Researcher: The target is an N-acetyltransferase domain-containing protein from Staphylococcaceae.

Target sequence: MIRKATLQDLNQIEALTEEAKQLMIEDNNPQWDHRYPLKTHFKTDIEMGGLYVYDDSEIKGFIVIDQNAPDWYDALEWPIDKSNAYVIHRLVASPQYRGIAQQLMQFAMDLAESHHVQILLTDTFSQNERAQGLFKKYGFVKTGEMTSTEFPFDKGKPFYAYYKNLTE

Starting minibinder: DEYSKYFSIETFKRVFKDITEEELEEAYKKFLDSDEFENYKENFAPSEDADLFFNSAFVKFAKKQGYSEKNPYQ

All structures and binding outcomes here are computed rather than measured.

Which direction does predicted affinity move with the binder swap L52->K?

Modeller: Downward. L52, on the binder's fourth helix, rests against target G49, G50, Y52 and D66. Lysine adds hydrogen bonds to target Y52 and Y86 but loses the packing on G50 and Y52. Those bonds probably don't repay the cost of putting a charge in a sheltered spot.

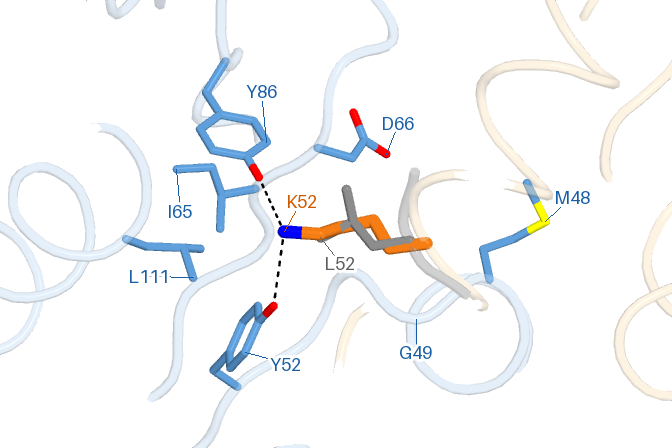
L52->K near target Y52, D66 and Y86, with the old side chain gray, the new one orange and target residues blue. Each close-up shows one of several predicted models, with close polar atoms joined by dashes; the description keeps to bonds found in a majority of the models.

Researcher: Should Q74->R be avoided?

Modeller: No, it boosts predicted binding. The glutamine ending the binder's tail only grazes target H41. Arginine forms salt bridges with target D45 and D66 and a backbone hydrogen bond to H89, while binder Y73 gains packing on target F153 and F159. The two acids apparently outweigh the nearby positive charge of target R90. This becomes the best design so far.

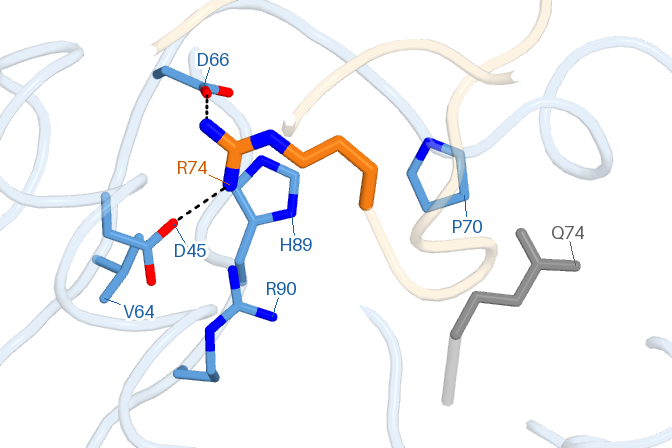
Q74->R among target D45, D66, H89 and R90, with the old binder laid onto the new pose.

Researcher: What verdict would you give T11->S + D51->N + S56->M?

Modeller: Very unfavourable; predicted binding falls sharply. Binder T11 had hydrogen-bonded to target E47, D51 had paired with target K4, and S56 had bonded to target Q67 and N68. The candidate cannot be placed reliably on the target, so its new contacts are unknown. Losing a charge pair or crowding a small residue's site could hurt, but no swap can be singled out.

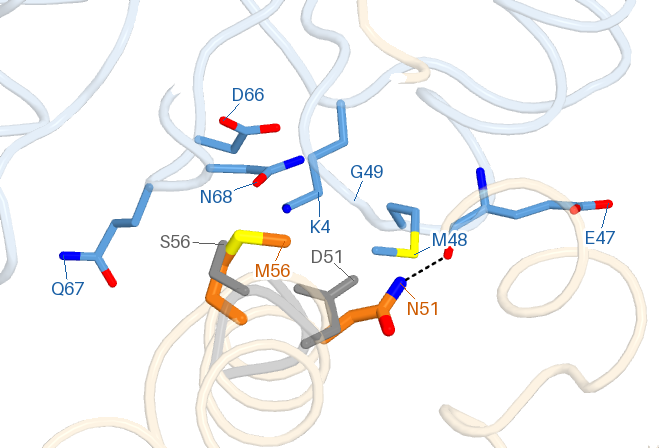
S56->M and D51->N near target K4, Q67 and N68.

Researcher: Predict the direction in which F12->Q shifts affinity.

Modeller: Upward; affinity likely rises. Both side chains, on the binder's first helix, lie against target M48, so the aromatic ring seems dispensable. Binder T11 regains packing on target E47, and binder L52 reaches target I65. The contacts at position 12 itself don't explain the gain. Q12 joins R74 in the best design so far.

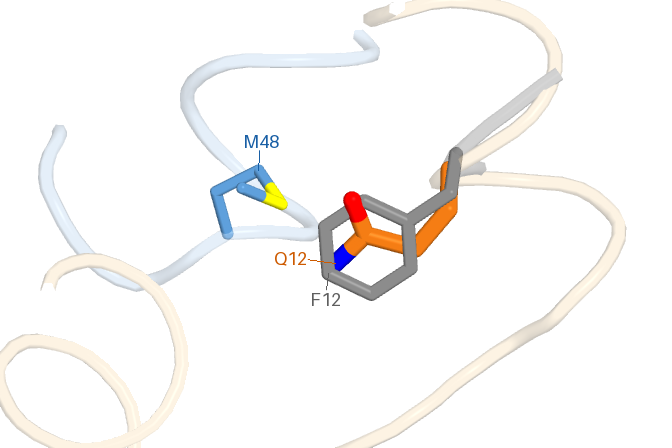
F12->Q beside target M48.

Researcher: Would you expect L52->K to loosen this updated binder's hold?

Modeller: Yes, the modelled hold loosens. Lysine again hydrogen-bonds to target Y52 and Y86, but gives up leucine's packing on Y52 and I65. Even with target D66 alongside, no salt bridge forms, which suggests the charge is poorly compensated.

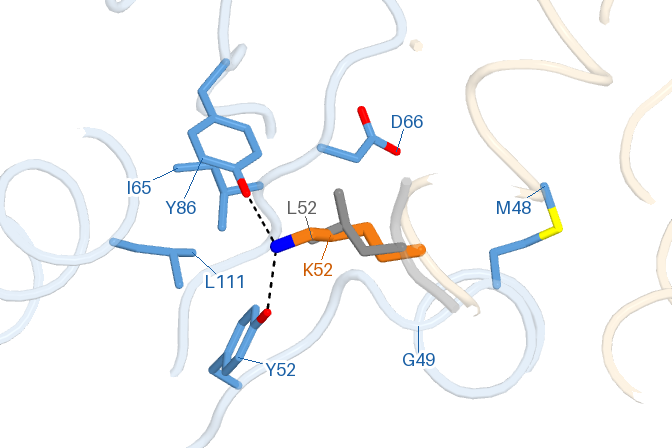
L52->K near target Y52, I65, D66 and Y86.

Researcher: Tell me whether Q12->F + F44->Y + R74->N leaves predicted binding better or worse than the best design so far.

Modeller: Much worse. Binder F12 still touches target M48. In the loop before the fourth helix, Y44 trades packing on target Q67, N84 and V117 for a hydrogen bond to Q67 and contact with H115. Short, neutral N74 loses both salt bridges and makes only a backbone bond to target Y36. That loss is a plausible cause, though the swaps aren't separated.

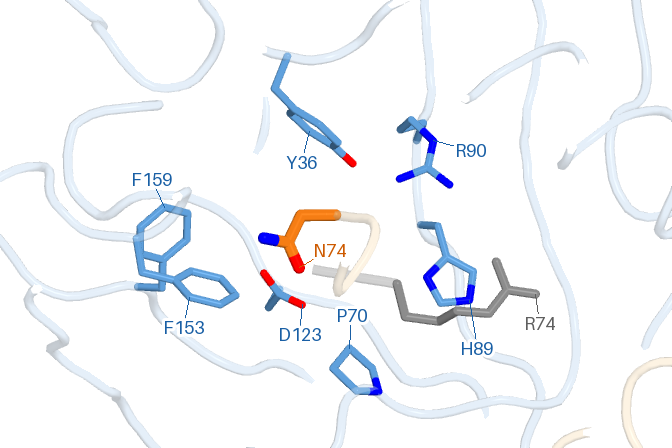
R74->N near target Y36, H89 and R90, with the old binder laid onto the new pose.

Researcher: Which way does predicted affinity move with L52->F?

Modeller: Steeply downward. The ring reaches target Q67 and Y86 but loses leucine's contact with Y52. Elsewhere, binder F44 leaves target Q67 and N84, and binder N39 loses its hydrogen bond to N84. In this design, the extra bulk may be accommodated at the expense of other contacts.

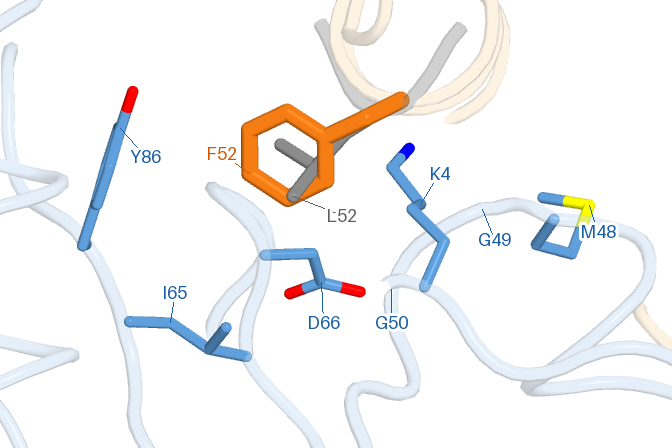
L52->F near target G49, G50, I65, D66 and Y86.

Researcher: Should F44->M + K63->M + R74->K be avoided?

Modeller: Yes, predicted binding drops heavily. Binder M44 gives up the ring's packing and merely brushes target H115. M63, on the fourth helix, loses the salt bridge to target D71 and the bond to A69's backbone. K74 keeps the bridge to target D66 but not D45, perhaps because lysine lacks arginine's broad, forked tip. Any of these losses could contribute.

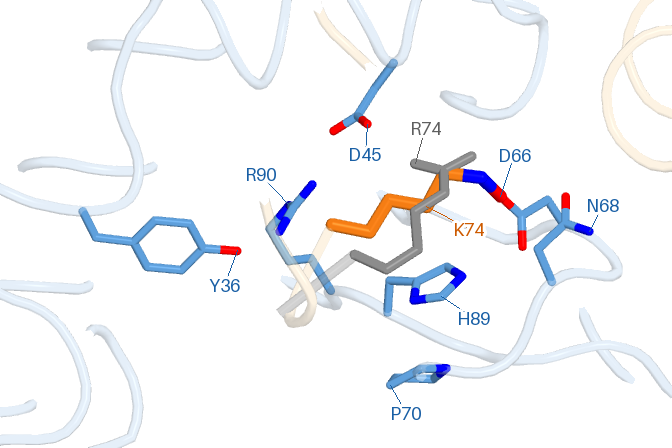
R74->K near target Y36, D45, D66, H89 and R90.

Researcher: What is your verdict on N71->S?

Modeller: Unfavourable; predicted binding goes down. Neither side chain makes much contact from this spot in the binder's tail. With serine, however, binder P72 and Y73 both lose target F153, and Y73 loses its hydrogen bond to target P152's backbone. Asparagine may help by shaping the tail.

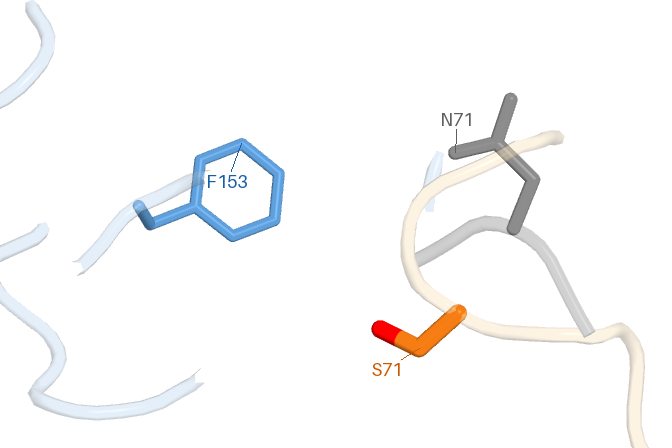
N71->S near target F153, with the old binder laid onto the new pose.

Researcher: Predict how R14->K + F44->Y + F53->H shifts affinity.

Modeller: Upward; affinity likely rises. Binder K14, on the first helix, keeps the salt bridge to target E47 but drops the hydrogen bond to T44. Y44 again bonds to target Q67 and leans on H115. H53, on the fourth helix, leaves target Q67 but stays against Y86 and H115, adding a hydrogen bond to Y86. Rings with polar groups may suit this partly polar patch, although no single swap can take the credit. All three enter the best design so far.

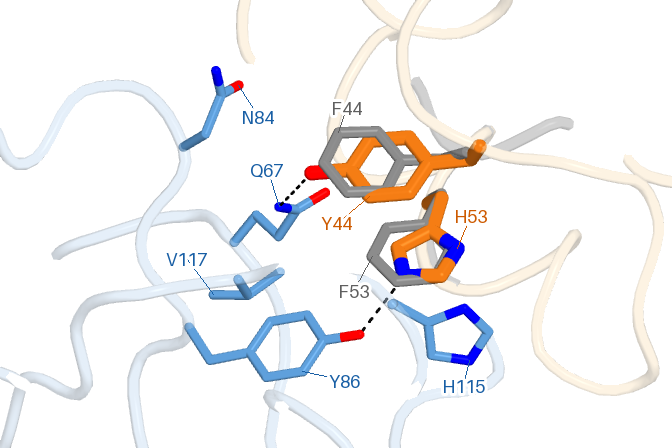
F44->Y and F53->H near target Q67, Y86 and H115.

Researcher: Would you expect N55->V to loosen the hold?

Modeller: Yes, it is predicted to loosen. Binder N55, on the fourth helix, both touches target M48 and hydrogen-bonds to its backbone. Valine keeps the touch but has no polar group for the bond, which is the likely cost. Binder Q12 also slips off M48.

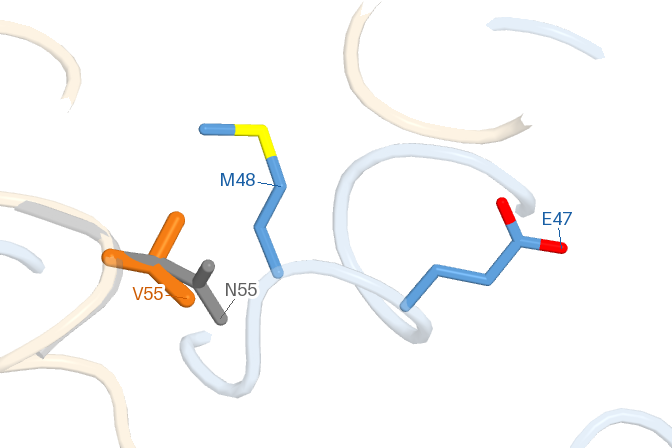
N55->V beside target E47 and M48.

Researcher: Does K14->V + E48->D + R74->M leave predicted binding better or worse than the best design so far?

Modeller: Worse. Binder V14 loses the salt bridge to target E47, while loop position 48 only skims target K4 with either acid. M74 gives up the bridges to target D45 and D66 and settles against Q31, Y36, P152, F153 and F159. That largely nonpolar contact apparently doesn't offset the lost charge pairs, though each swap's share is unknown.

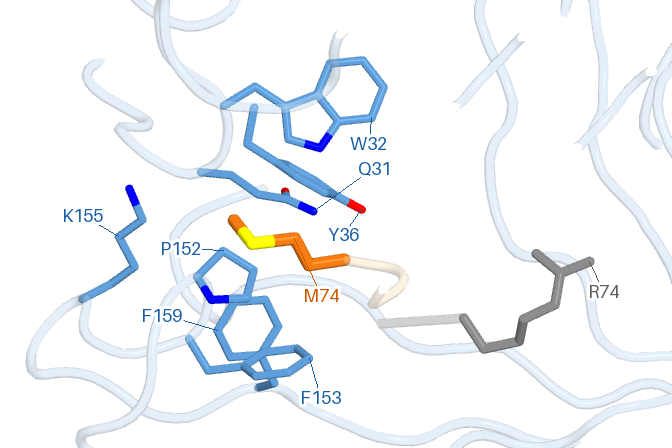
R74->M among target Q31, Y36, P152, F153 and F159, with the old binder laid onto the new pose.

Researcher: Which direction does predicted affinity take with L52->F in the current design?

Modeller: Nowhere; it stays about level. The ring now keeps all of leucine's partners, including target Y52, and adds G49, Q67, Y86 and L111. Meanwhile binder Y44 and D49 lose packing on target H115, so gains and losses may cancel. The same swap was costly before positions 14, 44 and 53 changed, so tolerance for bulk seems to depend on the surrounding residues. Leucine stays.

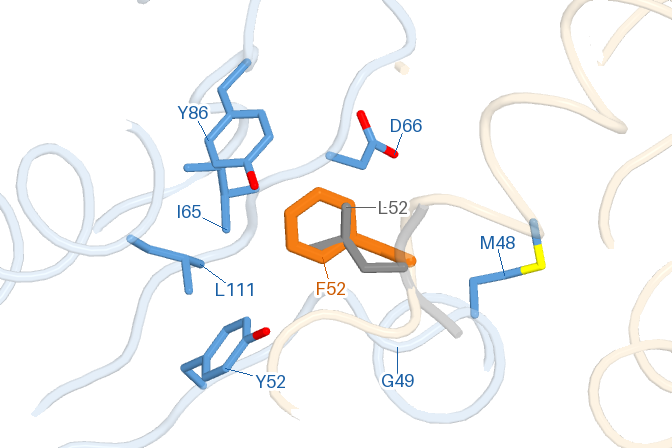
L52->F near target Y52, I65, Y86 and L111.

Researcher: Should S47->R + L52->H + R74->Y be avoided?

Modeller: Yes, predicted binding drops a long way. Binder R47 reaches from its loop to target H115, which serine hardly met, while binder D49 loses its hydrogen bond there. H52 bonds to target Y52 but leaves I65. Y74 forfeits both salt bridges and makes only glancing contact. Losing the arginine is again a suspect, and again it is not isolated.

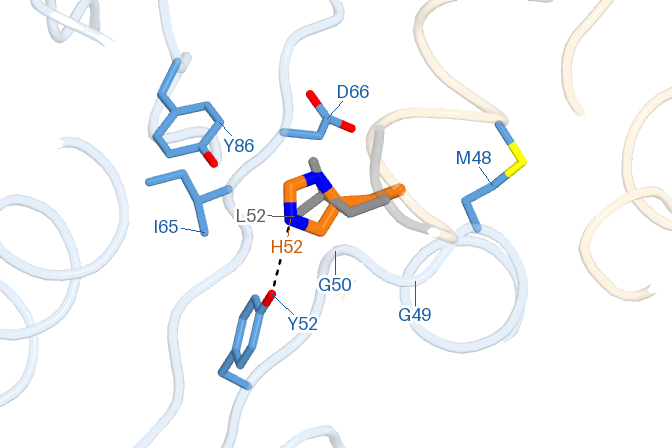
L52->H near target G50, Y52, I65, D66 and Y86.

Researcher: What verdict would you give N55->L?

Modeller: Unfavourable; predicted binding goes down. Like valine, leucine touches target M48 without bonding to its backbone, and binder Q12 again loses M48. Two nonpolar replacements with the same result suggest that asparagine's hydrogen bond matters.

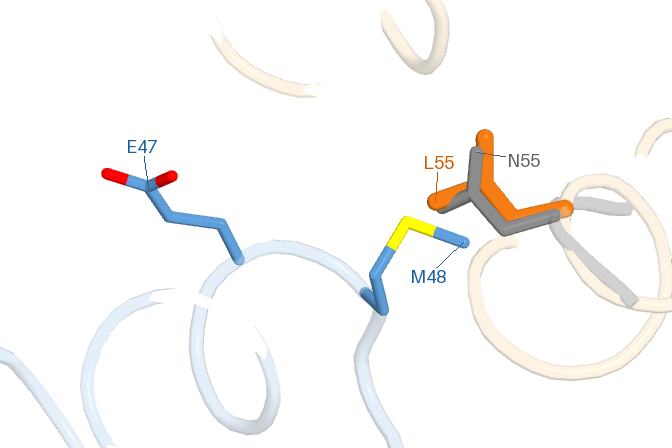
N55->L beside target E47 and M48.

Researcher: Which design is best overall?

Modeller: The one carrying F12->Q + R14->K + F44->Y + F53->H + Q74->R. It is predicted to bind far better than the start, with a confidently modelled interface.

Final sequence: DEYSKYFSIETQKKVFKDITEEELEEAYKKFLDSDEFENYKENYAPSEDADLHFNSAFVKFAKKQGYSEKNPYR

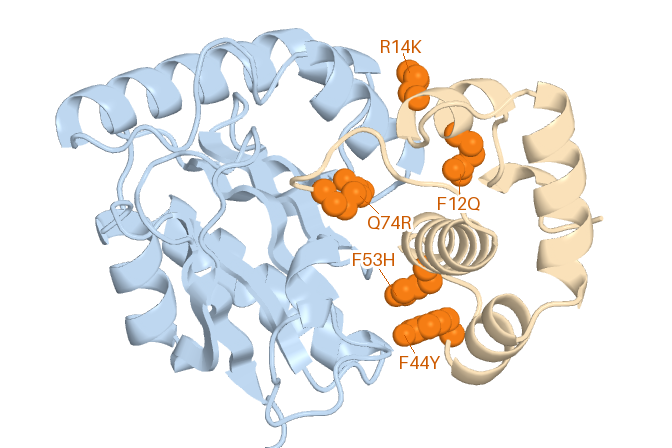
The final complex, with the target pale blue, the binder pale orange and side chains that differ from the start as orange spheres.

Researcher: What does this target want from a binder?

Modeller: The predictions favour a fourth helix that combines compact packing with well-placed polar groups. That means leucine at 52 against target Y52 and I65, and asparagine at 55 for M48's backbone. Binder D51, S56 and K63 meet target K4, Q67 and D71 respectively, though they were only changed alongside other swaps.

In the tail, they favour arginine at 74 for target D45 and D66, with N71 retained and P72 and Y73 against target P152 and F153. On the first helix, glutamine is preferred to phenylalanine at 12. Polar rings at 44 and 53, near target Q67, Y86 and H115, are favoured as a set with K14, which pairs with target E47.

They argue against lysine at 52, nonpolar residues at 55 and serine at 71. Phenylalanine at 52 is neutral at best, and every candidate that replaces R74, always with other swaps, is predicted to bind more weakly.